# A nanobody against a TfoX/Sxy family protein

Small alanines, branched hydrophobic residues and scattered polar groups share one largely helical surface on this TfoX/Sxy family protein from Pseudorhodobacter sp. A binder has to cover the nonpolar patches without stranding the hydroxyls, carboxylates and backbone groups among them, which lose water when buried.

Target sequence, possibly a single domain of the protein: MAYNEDALQLLRNDLAALPVVEKKMFGALCFMLHGNMLCGAQPNGALFRTSPDDYATALAIAGASPMCMGKDRQMKGFVECDMDALQDDTQRAAFLSLSLSFVNSLPPK

Starting nanobody (VHH): QVQLVETGGGLVQAGGSLRLSCAASGRVSRVLLWAWFRQAPGTEREFVALIIENGSTRYADSVKGRFVISRDNDKNMAYLQMNSLKSEDTAIYYCGALVFPEGLPASFRNGKLYWGQGTQVTVSS

Modelled complex:
Amino acid sequence: MAYNEDALQLLRNDLAALPVVEKKMFGALCFMLHGNMLCGAQPNGALFRTSPDDYATALAIAGASPMCMGKDRQMKGFVECDMDALQDDTQRAAFLSLSLSFVNSLPPK
Amino acid sequence: QVQLVETGGGLVQAGGSLRLSCAASGRVSRVLLWAWFRQAPGTEREFVALIIENGSTRYADSVKGRFVISRDNDKNMAYLQMNSLKSEDTAIYYCGALVFPEGLPASFRNGKLYWGQGTQVTVSS
């Protein structure tokens, strides 16, 4: 598989009480909440979806970096989180909270 | 509801110092992170500094070594100590906080990022 098993297990545990569905997309194994992508496990960490307003704050968290697609094109609103940051319960909670705040504001799909 | 209020802005000579404060009030059980952003006229809001509950800090390259962010969890406050100020630091400074009204990590869906109204900092040459 092209995703980190430890990252997947951390996210599964955090999201166990939510009605998420797992789906492969963006080179990751993603968690969908009411049809909207929330976050996902990647080969070297995790991917989090944030609002446009929260994106700069999420990128400032240690271990965060922009998601790039193809020719170094940044996907705004998508933040990659390395394994060190993901394994820290406080940093992981910050990323998840920002993702949930955004996705919960979206209409279901 | 949660309100953030910044104080400590003002006019200062280049090379001087200011200390900004941000107070969170209302339904505040836990603040997971504090951030400072700034906006100069005709520009987009830019990141300045961030501190997480675990003590981790981050700074924009333009302020590293000059600014220090800190937090006081008992008072639900954050501070930005700004030293060696330059004219380029002139901006409205905004405080942000990721607040959990219940303080329970398992309730991630209750966390929300709030912003203050801003405080003006003017650095004169």

Numbering is sequential along each chain and follows no antibody scheme. All structures and binding effects described here were computed, and none was measured. Each candidate was built from and compared with the reference, the best design up to that point. Mutations always refer to the nanobody.

## CDR2 and the base of CDR3

The candidate I52L/L98A was predicted to be severely damaging. In the starting design, I52 of CDR2 lay against target I61, and L98 of CDR3 against target A94, S97 and L98. The mutant could not be placed reliably on the target, so its contacts were unknown. Alanine would remove much nonpolar surface, but the pair could not show which mutation was responsible.

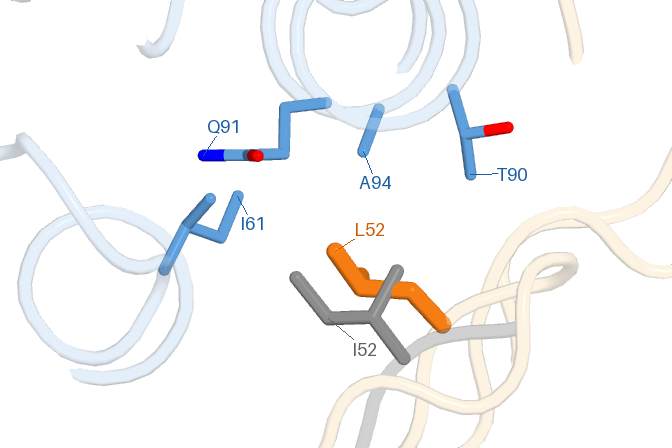
I52L beside target I61, T90, Q91 and A94, with the old side chain gray, the new one orange and target residues blue. Here and below, any dashes link polar atoms that lie close in one sampled model; the discussion ignores those that don't recur across predictions.

R58N, in CDR2, came out ahead in the prediction. Arginine had hydrogen-bonded to the backbone of target A60 and I61 while resting on A60 and A62. Asparagine kept only the bond to A60, and the backbone of binder F108 gained one to target S97. The local contacts did not explain the gain, though a short, neutral side chain may cost less to immobilize and desolvate. R58N was carried forward as the new reference.

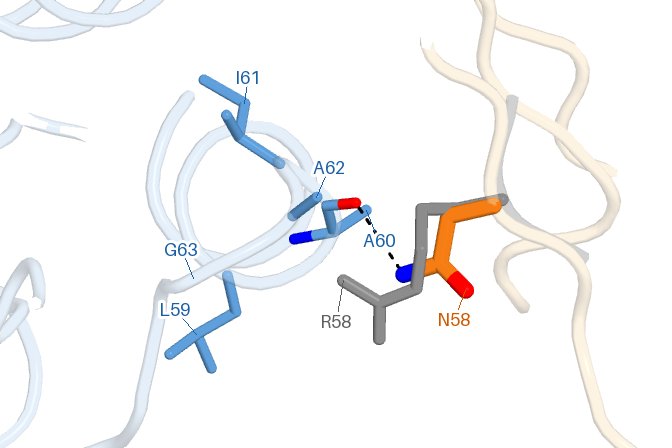
R58N beside target residues L59 to G63.

I52L alone was predicted to be neutral, and the reference stood. Isoleucine had contacted target I61 and T90, whereas leucine reached T90 and Q91. The bond from binder F108 to target S97 was lost, as was the contact of binder R109 with target L18. Either isomer seemed to suit this spot, which suggested that L98A had caused the earlier damage, although that candidate still carried R58.

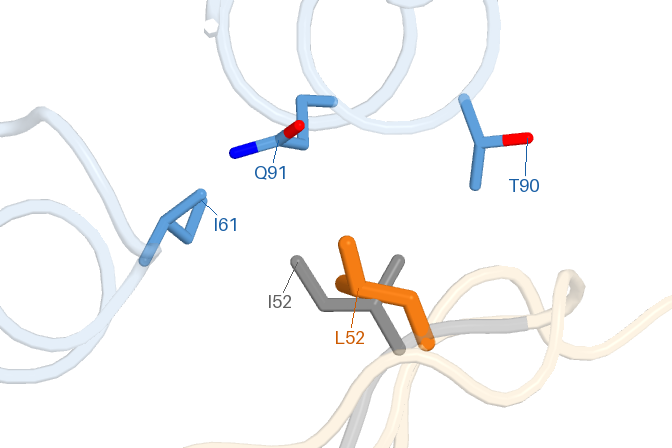
I52L with target I61, T90 and Q91.

## CDR3 along the target helices

The prediction put R109V/L113G, both in CDR3, far behind. R109 had lain across target L18 and L100, and valine retained only L100. L113 had covered target D54, T57 and L98, where glycine made no lasting contact. New contacts from binder L33 to target T57 and binder N58 to target A60 did not compensate. Removing the leucine side chain and loosening the backbone was a plausible cause, though it was not isolated.

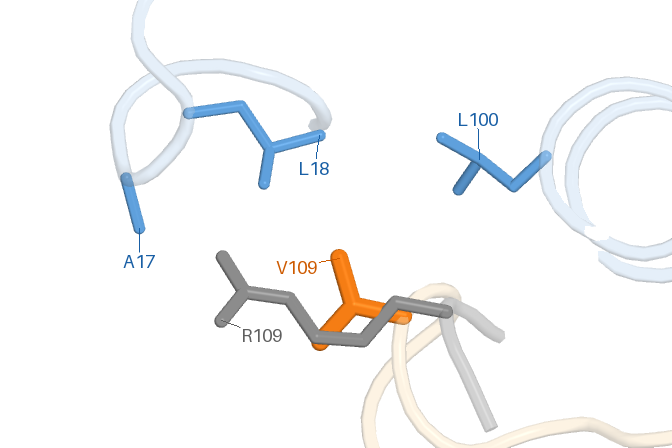
R109V near target A17, L18 and L100.

F108Y/R109K was predicted to be tolerated, with no gain to carry forward. F108 had sat against target D14, L96, S97 and L100, with its backbone bonded to S97, but tyrosine merely grazed target A17 and L18. Lysine kept just a trace of the arginine's contact with target L100. The contacts did not explain why so large a loss cost so little.

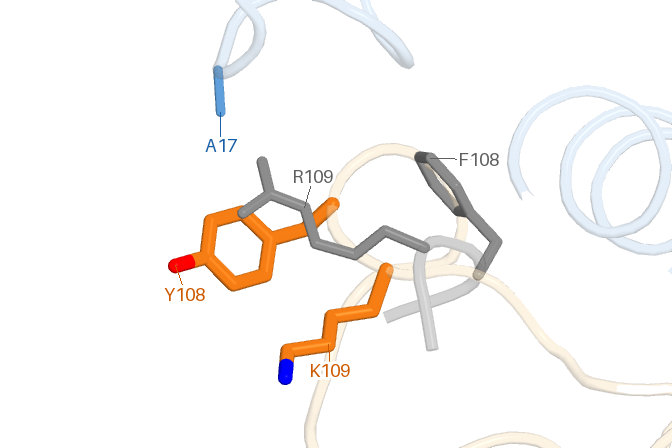
F108Y/R109K near target A17, with the old binder laid onto the new pose.

## Polar side chains in CDR2 and CDR3

N54E/N58R was predicted to be deleterious. N54 of CDR2 had hydrogen-bonded to target D88 and leaned on T90. Glutamate stayed against T90 and bonded to it instead, while the restored arginine again bonded to the backbone of target A60 and I61. A carboxylate near D88 could be repelled, but undoing the favorable R58N might have been enough to explain the result.

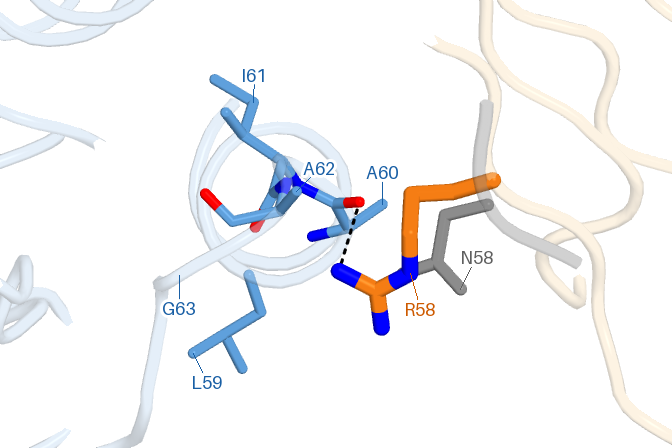
N58R beside target residues L59 to G63.

With N58T/G111D, the predicted effect was neutral and the reference was unchanged. Threonine preserved the bond to the target A60 backbone and also nestled against that residue. In CDR3, G111 had only brushed target S97 and S101. Aspartate contacted and hydrogen-bonded to S97, and its backbone bonded to S101.

Elsewhere, binder L33, L50 and I52 gained contacts with target T57, I61 and Q91, respectively. Binder L32 lost target A94, and binder F108 lost its bond to target S97. These gains and losses may have canceled out.

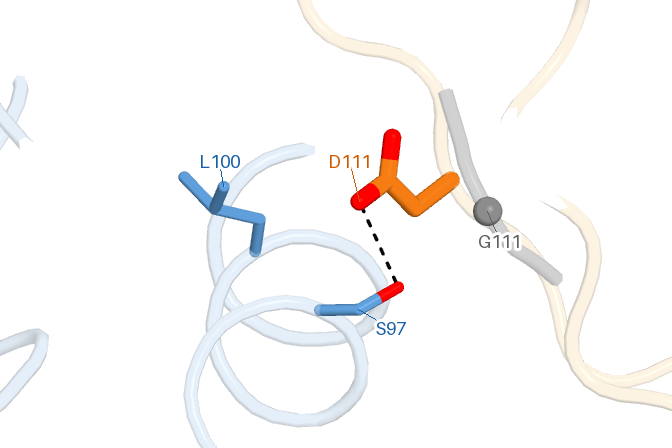
G111D with target S97 and L100.

R109A was predicted to be harmless but no improvement, so the reference kept its arginine. The long side chain's contacts with target L18 and L100 gave way to faint ones with L100 and N104, while binder L50 picked up target I61. Position 109 apparently needed neither length nor charge, which pointed to L113G as the likelier problem in R109V/L113G.

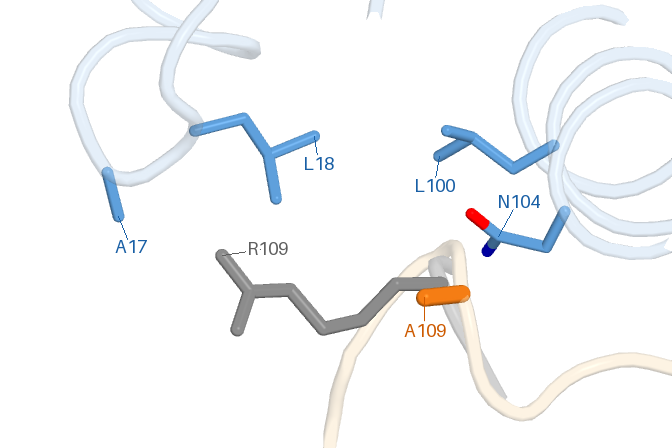
R109A near target A17, L18, L100 and N104.

## The nonpolar face and its serine neighbors

The CDR1 mutation L32V came out behind in the prediction. Leucine had spanned target T90, A93 and A94, whereas valine scarcely reached T90 and A94. Binder L33 gained target T57 without making up the difference. Because alanines project so little from a helix, the binder probably had to supply the reach, and valine is a carbon shorter.

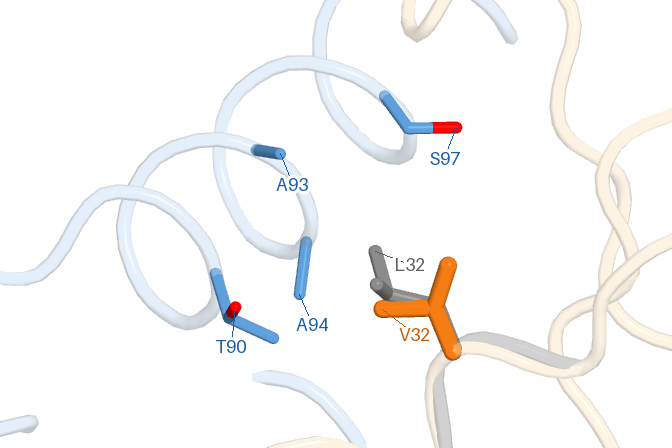
L32V facing target T90, A93, A94 and S97.

L113F was predicted to be harmful. Phenylalanine kept the leucine's contacts with target T57 and L98 but lost D54, and binder L33 again gained target T57. A rigid, flat ring seemed to fit this surface less well than an aliphatic chain, despite offering more nonpolar area.

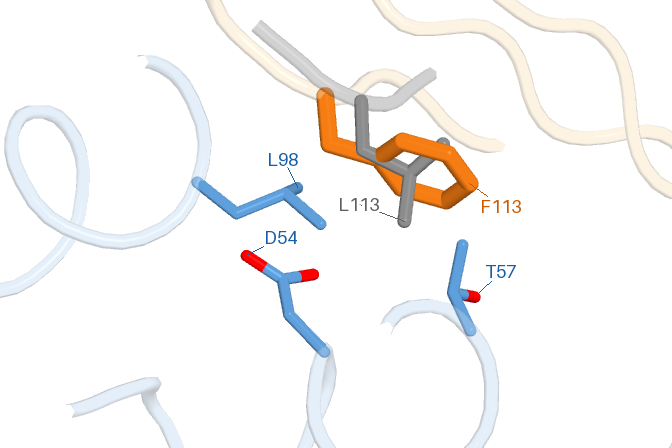
L113F against target D54, T57 and L98.

For G111W, the predicted effect was strongly deleterious. Tryptophan pressed against target S97, which glycine had hardly approached. Binder F108 lost its bond to that serine, and binder L33 lost target I61. The bond had also disappeared in neutral candidates, so its loss was an insufficient explanation. More likely, the bulky indole disturbed how the nanobody sat on the helix.

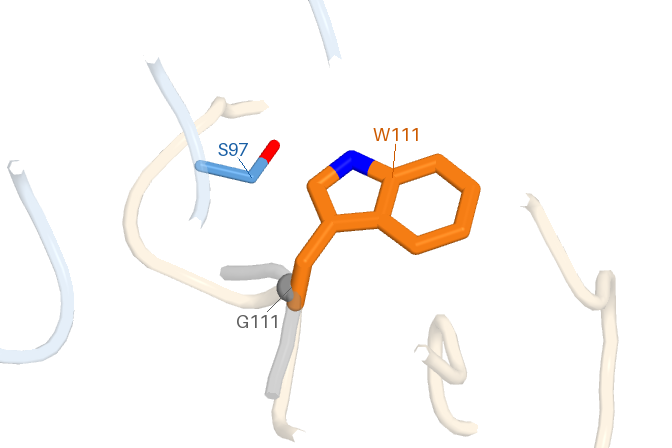
G111W next to target S97.

L50A, in CDR2, fell far behind in the prediction. Leucine had rested on target A60, which alanine could hardly reach, and binder L113 also lost target L98. Added contacts from binder N58 to target A60 and binder F108 to target L18 did not offset this. Two facing methyl groups probably left a gap that leucine had filled.

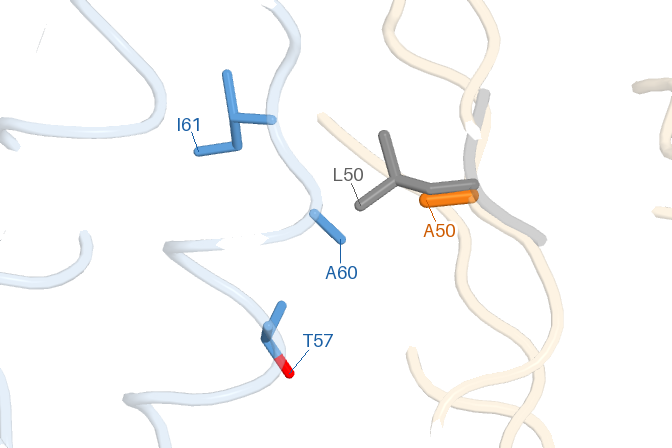
L50A opposite target T57, A60 and I61.

## The CDR2 edge and the CDR3 flank

E53N/N58G, both in CDR2, was predicted to be highly damaging. Position 53 only skimmed target T90 before and after, while glycine gave up the asparagine's bond to the target A60 backbone. Binder F108 lost its bond to target S97, and binder R109 lost target L18. Removing the polar side chain at 58 was the clearer local change, but an effect of the lost charge at 53 could not be excluded.

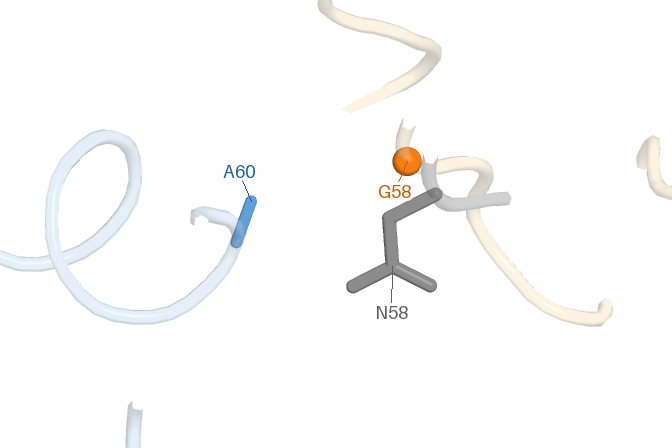
N58G near target A60.

The prediction placed E53T/G111Y behind the reference. Threonine, like glutamate, stayed at the fringe of target T90, and tyrosine lay against target S97 where glycine had left space. Once more, binder F108 lost its bond to target S97 and binder R109 lost target L18. The result fit poor tolerance of aromatic bulk at 111, although E53T may have contributed.

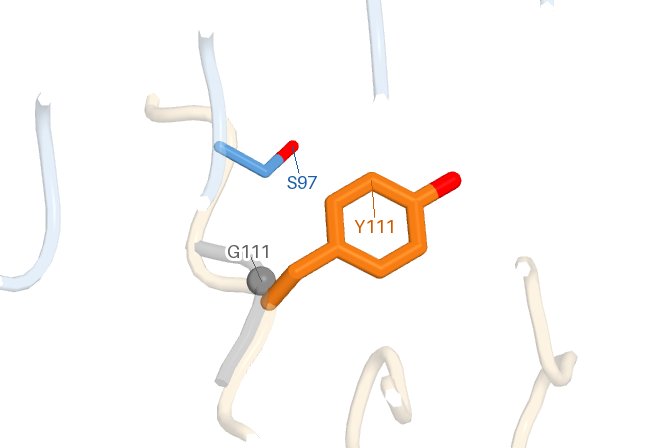
G111Y next to target S97.

R109A/L113M was predicted to be beneficial. Alanine again left target L18 and only grazed L100 and N104. Methionine kept the leucine's contacts with target D54, T57 and L98, and binder L33 gained target T57. Since R109A alone had been neutral, L113M was the probable source of the gain, though it was never tested alone. Its partners were unchanged, so a closer fit by the flexible thioether chain was only an inference. Both mutations were carried into the new reference.

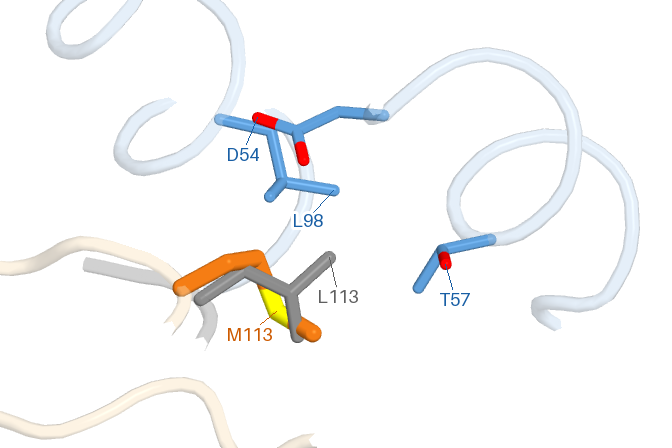
L113M against target D54, T57 and L98.

N54L/N58I was predicted to be very harmful. Leucine lost the hydrogen bond to target D88 and nearly all contact with T90. Isoleucine traded the bond to the target A60 backbone for contacts with I61 and A62, and binder I52 lost target I61. Hydrocarbon side chains cannot satisfy a carboxylate or exposed backbone, which probably explained the loss, but the two mutations' shares were unknown.

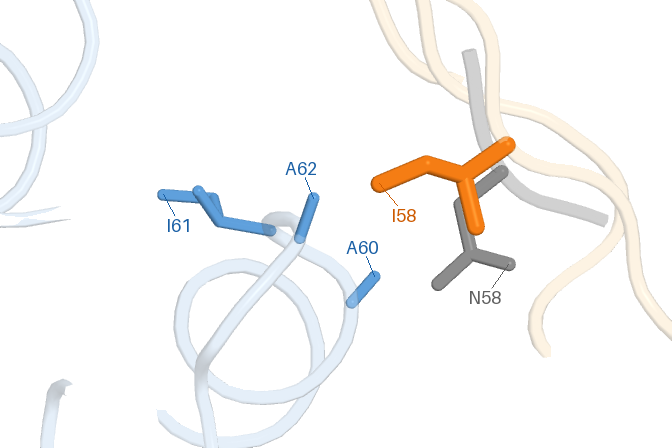
N58I beside target A60, I61 and A62.

## The whole interface

The best design overall carried R58N/R109A/L113M. It came out ahead of the starting nanobody in the prediction, and its interface was modelled with confidence.

Final sequence: QVQLVETGGGLVQAGGSLRLSCAASGRVSRVLLWAWFRQAPGTEREFVALIIENGSTNYADSVKGRFVISRDNDKNMAYLQMNSLKSEDTAIYYCGALVFPEGLPASFANGKMYWGQGTQVTVSS

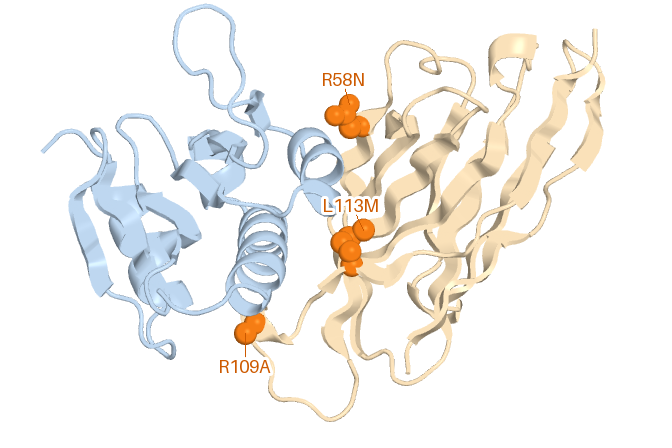
The final complex, with the target pale blue, the binder pale orange and side chains that differ from the start as orange spheres.

The predictions favored aliphatic side chains long enough to reach this target's shallow nonpolar patches. Binder L32 covered target A93 and A94, and binder L50 covered target A60; shortening either was costly. Binder L98, against target A94, S97 and L98, appeared important on less direct evidence. At binder position 113, facing target D54, T57 and L98, methionine seemed best and leucine serviceable, while phenylalanine and probably glycine were unfavorable.

Near the target's loops, the predictions favored compact polar side chains: binder N54 for target D88, and asparagine or possibly threonine at 58 for the target A60 backbone. Position 52 accepted isoleucine or leucine, and 109 needed no large side chain. Binder L33, F37, F47 and F100 also contacted the target but were never varied, and the value of F108's contacts remained unclear. The changes to avoid, by these predictions, were trimming the supporting leucines, placing aromatic bulk at 111 or 113, and stripping the hydrogen-bonding groups from 54 and 58.